The binder covers a patch on the target where a greasy helical surface runs into a rim of positive charge. Phenylalanines dominate the greasy part, with isoleucine, alanine and leucine around them. Along the rim, a lysine and an arginine offer long, charged side chains, and a loop there exposes some of its backbone.

The target is an isochorismatase-like domain-containing protein from Tremellomycetes, a class of fungi; the sequence used may be only one domain of it. The binder is a 64-residue helical minibinder. Both the structures and the binding outcomes below were computed, not measured, so whether any of these designs really binds is unknown.

Target sequence: MQKPPPAVLERSNPCSPLSLEPSQIAVLVLDLHAFFFGFVPETGPGVLSASKQLLDFSRRNGFRVAHCLIDADQAAPPHLKSSARANGIAQAAKAKPELLLEPPELRAPSDRDDEPTFLRPPGIVSALESKGIKDWLEQDDIKGVVLVGLSTSGCLINTAKAAADTGLIITVVEDGCADLDPAVHKMVLTKLLVGQCHIVSLDAWEEAWTASS

Starting binder: SLNDVKNADDLRRYLRKLMPGLGEEEIDEIVKILSDDDEDDFYLMDIAMYLALYGFTYEEIFKA

Backbone model:
């Protein structure tokens, strides 16, 4: 199947992310904890390199960047079905806190101090439920988000759906996300998100932005 | 392979093979953490995450 046409990747279309000023676009780096890459050994290196390339591009073009991570020091909400499991995993992770950091390739350059990190409890899957992130999006007049992260069926889809419900223009960089099950990854992007999100390759995104600016 | 685990009994058998030095009480605790009171409601990602934090590799989890 050929990729669906980018329905509105023209600057004149108000549904297009290209209609936004750079300062109204935020890249959200979703759950790229170092140890999560071990579950996607075949696609993980590609996700890391695509995410790094996107961040470098985004910083050069004046987009905002935020890092969204699970906070193993918080407790899962007690009435979630997953509560005991989420707490158990978080407790095990606290014995190896270095594994919860992002890889160094994704961190802000030392001369840049405007990339916040937003945290959420274990068991909460949408990054938009992170403390402070909705206020940050509103205060900075963010109208569109560009998403990379792990996993496609976890944090990625849930954040995309939540962003759609807040009225943001959503772009998903398909090279920058992966899932333990490749069939699930493909289904999420091609069936579950395509109706609400611009699904693009990294190169197509960068080419479209560059050509339109 | 973890892909063959469909219920708590499968998970116990899998853990016994993966960690043969583990006692039954330890296995019971792990199963309790990863299952919802013996429900057949497993997220393979959660199980894989738990094992990786104990030092098992993707190959050991999925390809053994």
């Amino acid at each position: 199947m050929q990729k669906p046409p980018p329905a509105v990747l023209e600057r004149s279309n108000p549904c297009s992310p290209l209609s936004l000023e750079p300062s109204q676009i935020a890249v959200l780096v979703l759950d790229l904890h170092a140890f999560f890459f071990g579950f996607v050994p075949e696609t993980g290196p590609g996700v890391l390199s695509a995410s790094k390339q996107l961040l470098d591009f985004s910083r050069r073009n004046g987009f905002r960047v935020a890092h969204c991570l699970i906070d193993a020091d918080q407790a899962a909400p007690p009435h979630l079905k997953s509560s005991a499991r989420a707490n158990g995993i978080a407790q095990a992770a606290k014995a190896k806190p270095e594994l919860l950091l992002e890889p160094p390739e994704l961190r802000a350059p030392s001369d840049r101090d405007d990339e916040p990190t937003f945290l959420r409890p274990p068991g909460i899957v949408s990054a938009l439920e992170s403390k402070g992130i909705k206020d940050w999006l509103e205060q900075d007049d963010i109208k569109g988000v560009v998403l990379v992260g792990l996993s496609t069926s976890g944090c990625l889809i849930n954040t995309a759906k939540a962003a759609a419900d807040t009225g943001l223009i959503i772009t998903v960089v398909e090279d920058g996300c992966a899932d333990l099950d490749p069939a699930v990854h493909k289904m999420v992007l091609t069936k579950l998100l395509v109706g609400q999100c611009h699904i693009v390759s990294l190169d197509a995104w960068e080419e479209a932005w560059t050509a339109s600016s | 392979s973890l892909n063959d685990v469909k219920n708590a009994d499968d998970l116990r058998r899998y853990l016994r093979k993966l960690m043969p030095g583990l006692g039954e009480e330890e296995i019971d605790e792990i199963v309790k953490i990863l299952s919802d009171d013996d429900e057949d409601d497993f997220y393979l990602m959660d199980i894989a995450m738990y094992l990786a934090l104990y030092g098992f590799t993707y190959e050991e989890i999925f390809k053994a």

In the starting design, the binder's third helix did most of the work. Its Met45, Ala48, Met49, Ala52 and Leu53 lay against a target surface that included Phe35, Phe36, Phe39, Ala92, Ala93 and Leu180. Leu53 also made a backbone hydrogen bond to the target's Lys96. Binder Tyr50 covered target Ile89, while Asp36 and Asp46 formed salt bridges with target Arg85. On the fourth helix, Tyr58 met target Pro41 and Phe62 met Leu180.

Each variant was compared with the running best, and replaced it only if its computed binding was better.

## Variant 1: positions 46 and 50

This variant put glutamate in place of Asp46 and tryptophan in place of Tyr50, both on helix 3. Computed binding went down, and the running best stayed as it was. Asp46 had paired with target Arg85 and Tyr50 had covered Ile89, but the model could not place the replacements with confidence. Glutamate keeps the negative charge and tryptophan keeps an aromatic ring, so the contacts do not explain the drop.

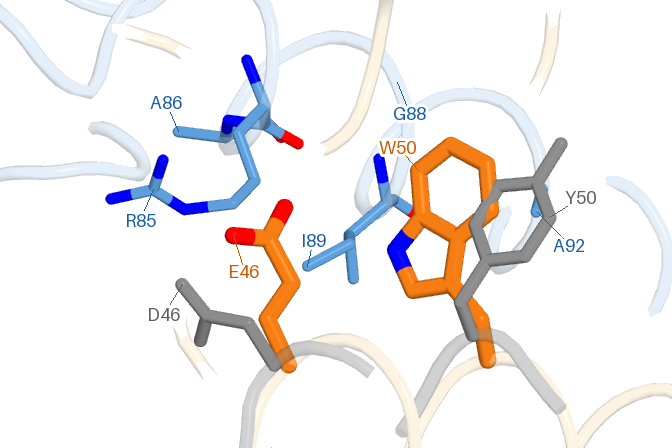
Glutamate in place of Asp46 and tryptophan in place of Tyr50, near target Arg85, Gly88 and Ile89, with the old side chains gray, the new ones orange and the target's residues blue; the variant is laid onto the earlier design's pose. Each close-up shows one of several predicted models, with close polar atoms joined by dashes; the text goes by what most predictions agree on, which may be fewer bonds.

## Variant 2: positions 36, 44 and 46

Here asparagine took the place of Asp36, isoleucine of Leu44 and glutamate of Asp46. Computed binding held about level, so nothing was carried forward. In the loop before helix 3, Asp36 had touched target Lys81 and paired with Arg85. Asn36 gave up that salt bridge, but its side chain hydrogen-bonded to the backbone of target Lys81, Ala84 and Arg85. Glu46 kept its own salt bridge with Arg85, while position 44 had little contact before and none that lasted after. With three mutations together, the contacts do not show what offset what.

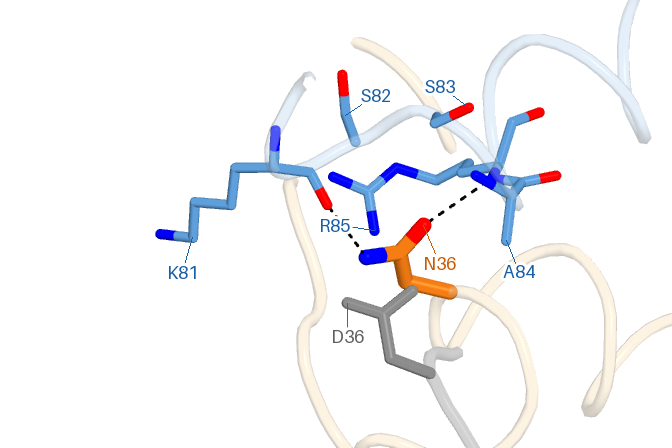
Asparagine in place of Asp36, beside target Lys81, Ser82, Ala84 and Arg85, with the old binder laid onto the new pose.

## Variant 3: positions 33, 58 and 62

Tyrosine replaced Ile33, isoleucine replaced Tyr58 and alanine replaced Phe62. Computed binding went down. In the running best, Tyr58 rested on target Pro41 and Phe62 on Leu180, while Ile33 only grazed the Arg85 region. None of the three new side chains settled into a trustworthy position. One likely cost was the aromatic surface lost from helix 4, though the change at 33 cannot be ruled out.

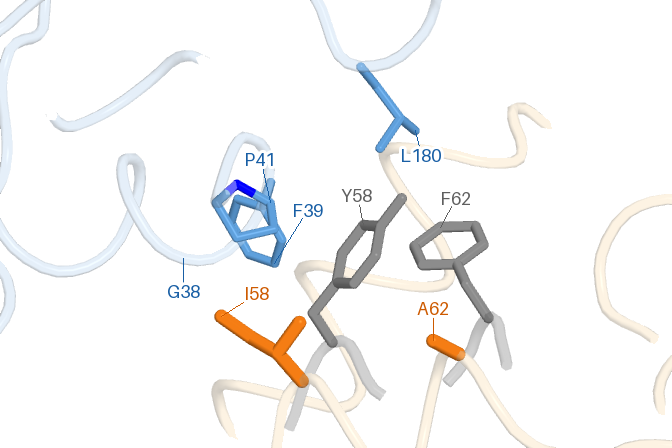
Isoleucine in place of Tyr58 and alanine in place of Phe62, near target Phe39, Pro41 and Leu180, with the variant laid onto the earlier design's pose.

## Variant 4: positions 45, 49 and 62

This variant carried tyrosine in place of Met45, threonine in place of Met49 and tyrosine in place of Phe62. Computed binding went down. Met49 had been a central contact, reaching target Phe35, Phe36 and Phe39, while Met45 touched Phe39 and Leu180. The variant's interface was not modelled reliably. All three mutations brought a hydroxyl group to a greasy surface, which may be why they suited it poorly.

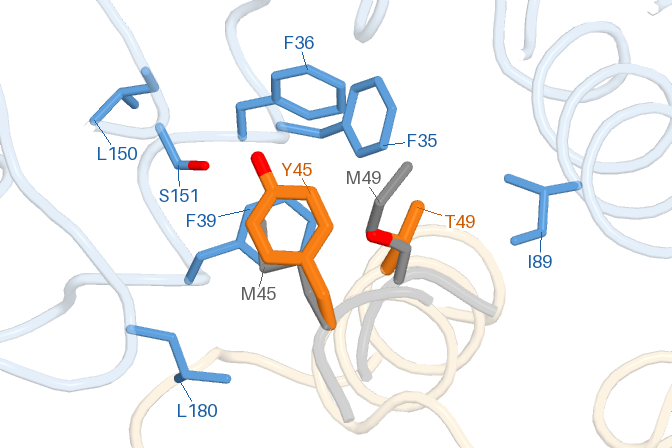
Tyrosine in place of Met45 and threonine in place of Met49, near target Phe35, Phe36, Phe39 and Leu180.

## Variant 5: positions 49 and 53

Phenylalanine stood in for Met49 and proline for Leu53. Computed binding went down. Leu53 had filled a spot beside target Phe35, Ala92 and Ala93 while its backbone bonded to Lys96; the prediction gave no dependable placement for either replacement. Proline fits poorly within a helix, a plausible reason for the loss, but the bulkier ring at 49 may have contributed.

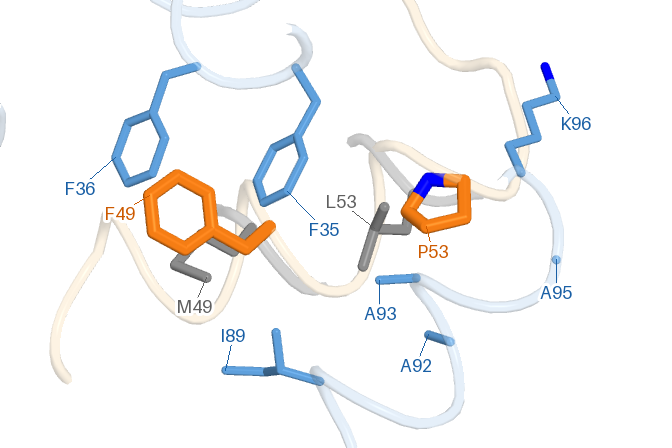
Phenylalanine in place of Met49 and proline in place of Leu53, near target Phe35, Ala92, Ala93 and Lys96.

## Variant 6: positions 34, 44 and 50

The mutations were phenylalanine in place of Leu34, alanine in place of Leu44 and aspartate in place of Tyr50. Computed binding went down. Leu34 and Leu44 had made only slight contact, with target Arg85 and Leu180 respectively, whereas Tyr50 had covered Ile89. The new interface was left unresolved. A small, charged aspartate is a poor match for greasy Ile89, so that swap probably hurt, though it was not tested alone.

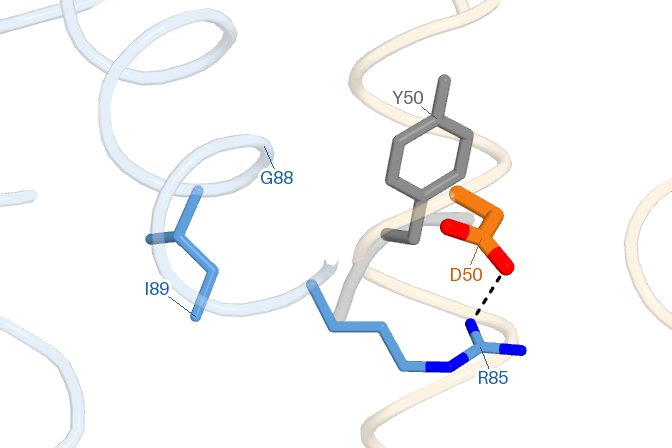
Aspartate in place of Tyr50, near target Arg85, Gly88 and Ile89.

## Variant 7: position 36

A single mutation, asparagine in place of Asp36, was made by itself. Computed binding went up, and the variant became the running best. The salt bridge from position 36 to target Arg85 disappeared. In exchange, the Asn36 side chain hydrogen-bonded to the backbone of Lys81, Ala84 and Arg85 and lay against Ser82. The backbone of binder Asp41 also gained a hydrogen bond to Arg85. An uncharged, polar amide seems to suit this stretch of exposed backbone better than a negative charge did.

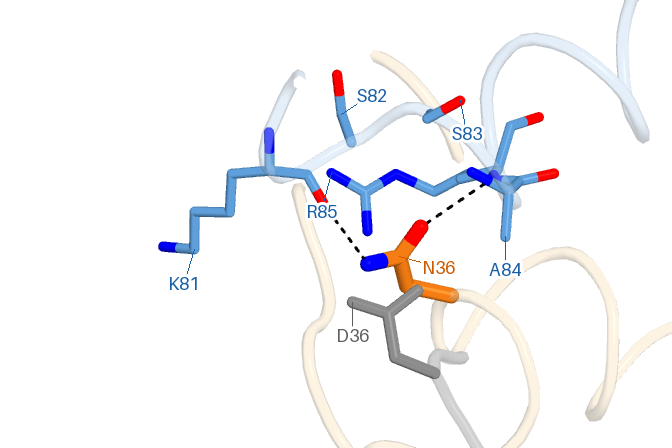
Asparagine in place of Asp36, beside target Lys81, Ser82, Ala84 and Arg85, with the old binder laid onto the new pose.

## Variant 8: positions 33, 36, 48 and 53

Starting from the Asn36 design, this variant placed leucine at Ile33, valine at Asn36, isoleucine at Ala48 and methionine at Leu53. Computed binding went down. Val36 lost the hydrogen bonds to target backbone and kept only faint contact with Lys81 and Arg85. Ile48 gained a firmer hold on Phe39, and Met53 reached Leu99 but lost the backbone bond to Lys96. Valine's side chain cannot hydrogen-bond, which probably mattered, although four mutations share the result.

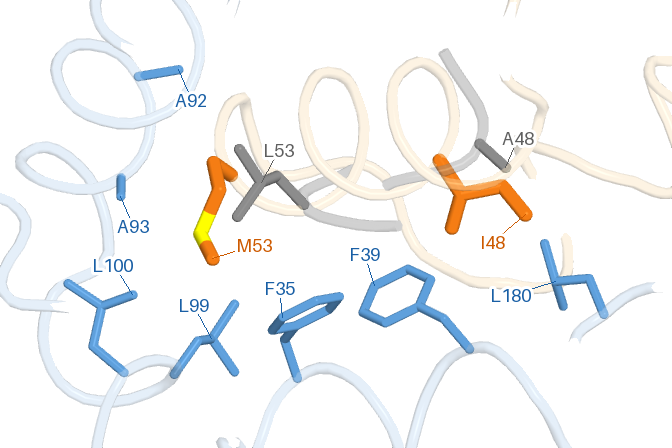
Isoleucine in place of Ala48 and methionine in place of Leu53, near target Phe35, Phe39, Ala92, Ala93 and Leu99.

## Variant 9: positions 22 and 52

Lysine replaced Leu22 and tyrosine replaced Ala52. Computed binding went up, and both mutations were carried forward. Position 22 had no steady target contact before or after. At 52, alanine had touched only target Gly38, while tyrosine spread over Phe35, Gly38 and Phe39. The added aromatic contact is a reasonable explanation, but Lys22 was not tested separately. Asn36 lost its hydrogen bonds to the backbone of Lys81 and Ala84 along the way.

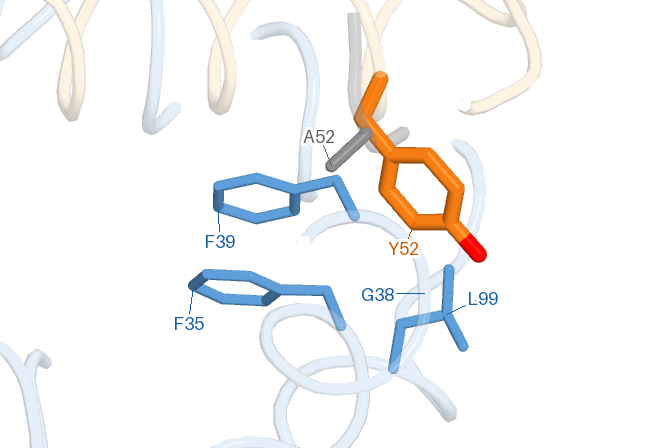
Tyrosine in place of Ala52, near target Phe35, Gly38 and Phe39.

## Variant 10: positions 36 and 53

Glutamine went in for Asn36 and phenylalanine for Leu53. Computed binding went down sharply. The direct contacts looked healthy: Gln36 hydrogen-bonded to the backbone of target Lys81 and Ser82, and Phe53 still met Phe35, Ala92 and Ala93. Nearby, however, binder Asp38 lost its salt bridge with Lys81, and Asp41 lost its own with Arg85. Those missing charge pairs may account for part of the fall.

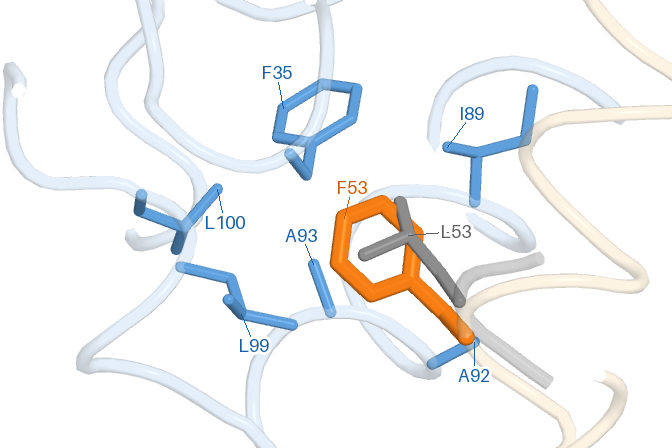
Phenylalanine in place of Leu53, near target Phe35, Ala92, Ala93 and Leu99.

## Variant 11: positions 35, 43 and 49

Threonine replaced Ser35, serine replaced Tyr43 and isoleucine replaced Met49. Computed binding went down. Tyr43, in the loop leading into helix 3, had hydrogen-bonded to target Ser151 and Ser153; Ser43 lost both bonds and only brushed Arg85. Ile49 still met the three phenylalanines but no longer Ile89. Position 35 barely changed. The smaller side chains at 43 and 49 probably cost contact, in shares that cannot be separated.

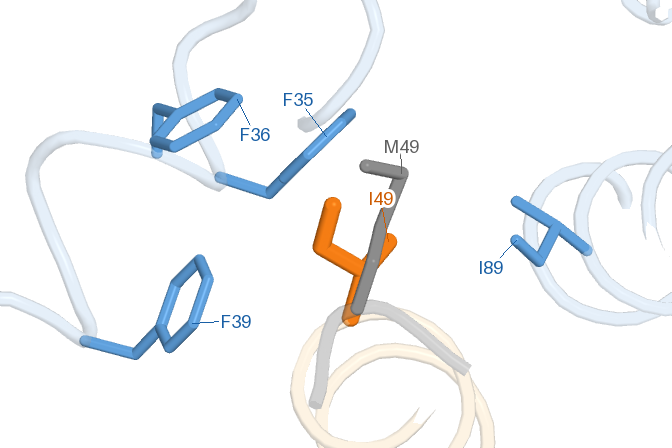
Isoleucine in place of Met49, near target Phe35, Phe36, Phe39 and Ile89.

## Variant 12: positions 44, 46, 50 and 54

Four helix 3 mutations came together: threonine in place of Leu44, glutamate in place of Asp46, tryptophan in place of Tyr50 and valine in place of Tyr54. Computed binding went up, and all four were carried forward. Glu46 kept the salt bridge with target Arg85, and Trp50 kept the contact with Gly88 and Ile89. Thr44 loosened its hold on Leu180, while Val54 stayed at the margin. Backbone hydrogen bonds appeared from Ile33 to Arg85 and from Leu53 to Lys96, which may have helped. The pair at 46 and 50 had fallen in Variant 1, so its effect seems to depend on the surrounding sequence.

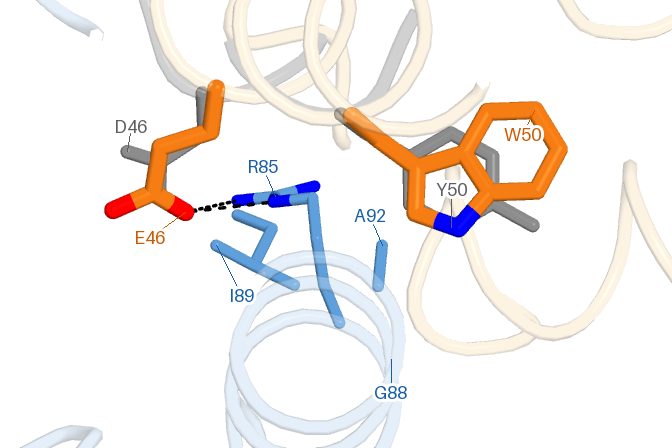
Glutamate in place of Asp46 and tryptophan in place of Tyr50, near target Arg85, Gly88 and Ile89.

## Variant 13: positions 38, 46 and 49

This variant had tryptophan in place of Asp38, tyrosine in place of Glu46 and isoleucine in place of Met49. Computed binding went down sharply. Asp38 had paired with target Lys81, but Trp38 found no lasting contact. Tyr46 still touched Arg85 and Ile89 without the salt bridge, and Ile49 lost Phe36 and Ile89. Removing two negative charges opposite a positive rim is the likeliest problem, though Ile49 may have added to it.

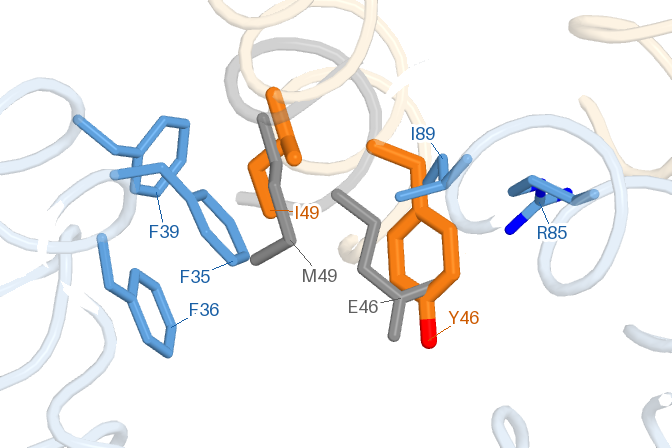
Tyrosine in place of Glu46 and isoleucine in place of Met49, near target Phe35, Phe36, Phe39, Arg85 and Ile89.

## Variant 14: positions 35, 36, 53 and 58

Threonine replaced Ser35, phenylalanine replaced Asn36, methionine replaced Leu53 and arginine replaced Tyr58. Computed binding went down sharply, and the model had no firm view of the new contacts. Before the change, Asn36 hydrogen-bonded to the backbone of target Arg85, and Tyr58 covered Phe39 and Pro41. Phenylalanine's side chain cannot make that hydrogen bond, a probable part of the loss, but the four effects cannot be untangled.

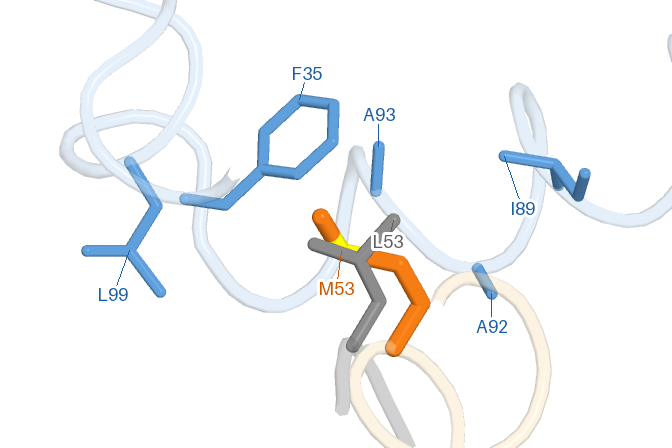
Methionine in place of Leu53, near target Phe35, Ala92, Ala93 and Leu99.

## Variant 15: positions 9, 35 and 39

Serine took the place of Asp9, threonine of Ser35 and proline of Glu39. Computed binding went up, and the three mutations joined the running best. Positions 9 and 39 had no steady target contact before or after, and 35 only skimmed Arg85 in both designs. Tyr43 gained a hydrogen bond to target Ser151, but the contacts otherwise say little about the gain. Proline may have stiffened the loop at 39, though nothing here isolates that effect.

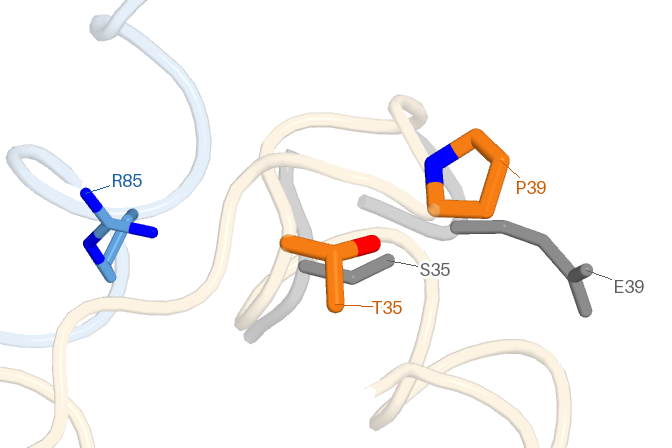
Threonine in place of Ser35 and proline in place of Glu39, near target Arg85.

## Variant 16: position 3

Glycine replaced Asn3, near the start of the chain. Computed binding stayed about the same, so the mutation was not kept. Neither residue made steady contact with the target, which fits the flat result.

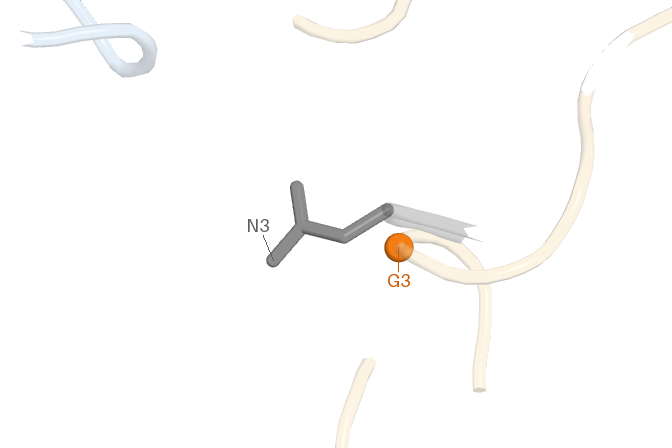
Glycine in place of Asn3, with no target residue close enough to be drawn.

## The overall best

The best design was the one from Variant 15, with computed binding far above the starting design's and a confidently predicted interface.

Final binder: SLNDVKNASDLRRYLRKLMPGKGEEEIDEIVKILTNDDPDDFYTMEIAMWLYLVGFTYEEIFKA

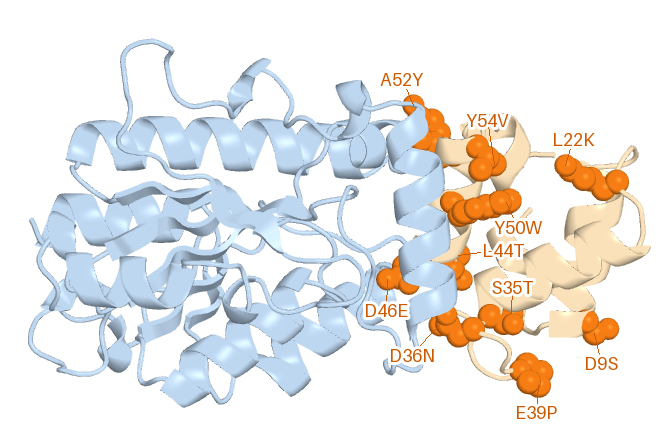
The whole final complex, with the target pale blue, the binder pale orange and the side chains that differ from the start shown as orange spheres.

## What this target wants from a binder

The predictions favor a greasy helix 3 against the target's phenylalanines. Met49 and Leu53 sit at its center, and every variant that replaced either one fell, always alongside other mutations. Tyrosine at 52 adds welcome aromatic cover. At 50, an aromatic residue over Ile89 is favored, but tryptophan rose in one background and fell in another.

Around Lys81 and Arg85, the predictions favor acids at 38, 41 and 46; at 46, either aspartate or glutamate can pair with Arg85. Position 36 is the exception: asparagine beat aspartate when tested alone, and the variants with valine, glutamine or phenylalanine there all fell. Tyr43, Tyr58 and Phe62 also look worth keeping, though their replacements were never tested alone.

The things to avoid are proline within helix 3, charge against Ile89, and the loss of acids facing the positive rim. Contact counts deserve caution too, since Variant 10 kept its direct contacts at both mutated positions and still fell sharply.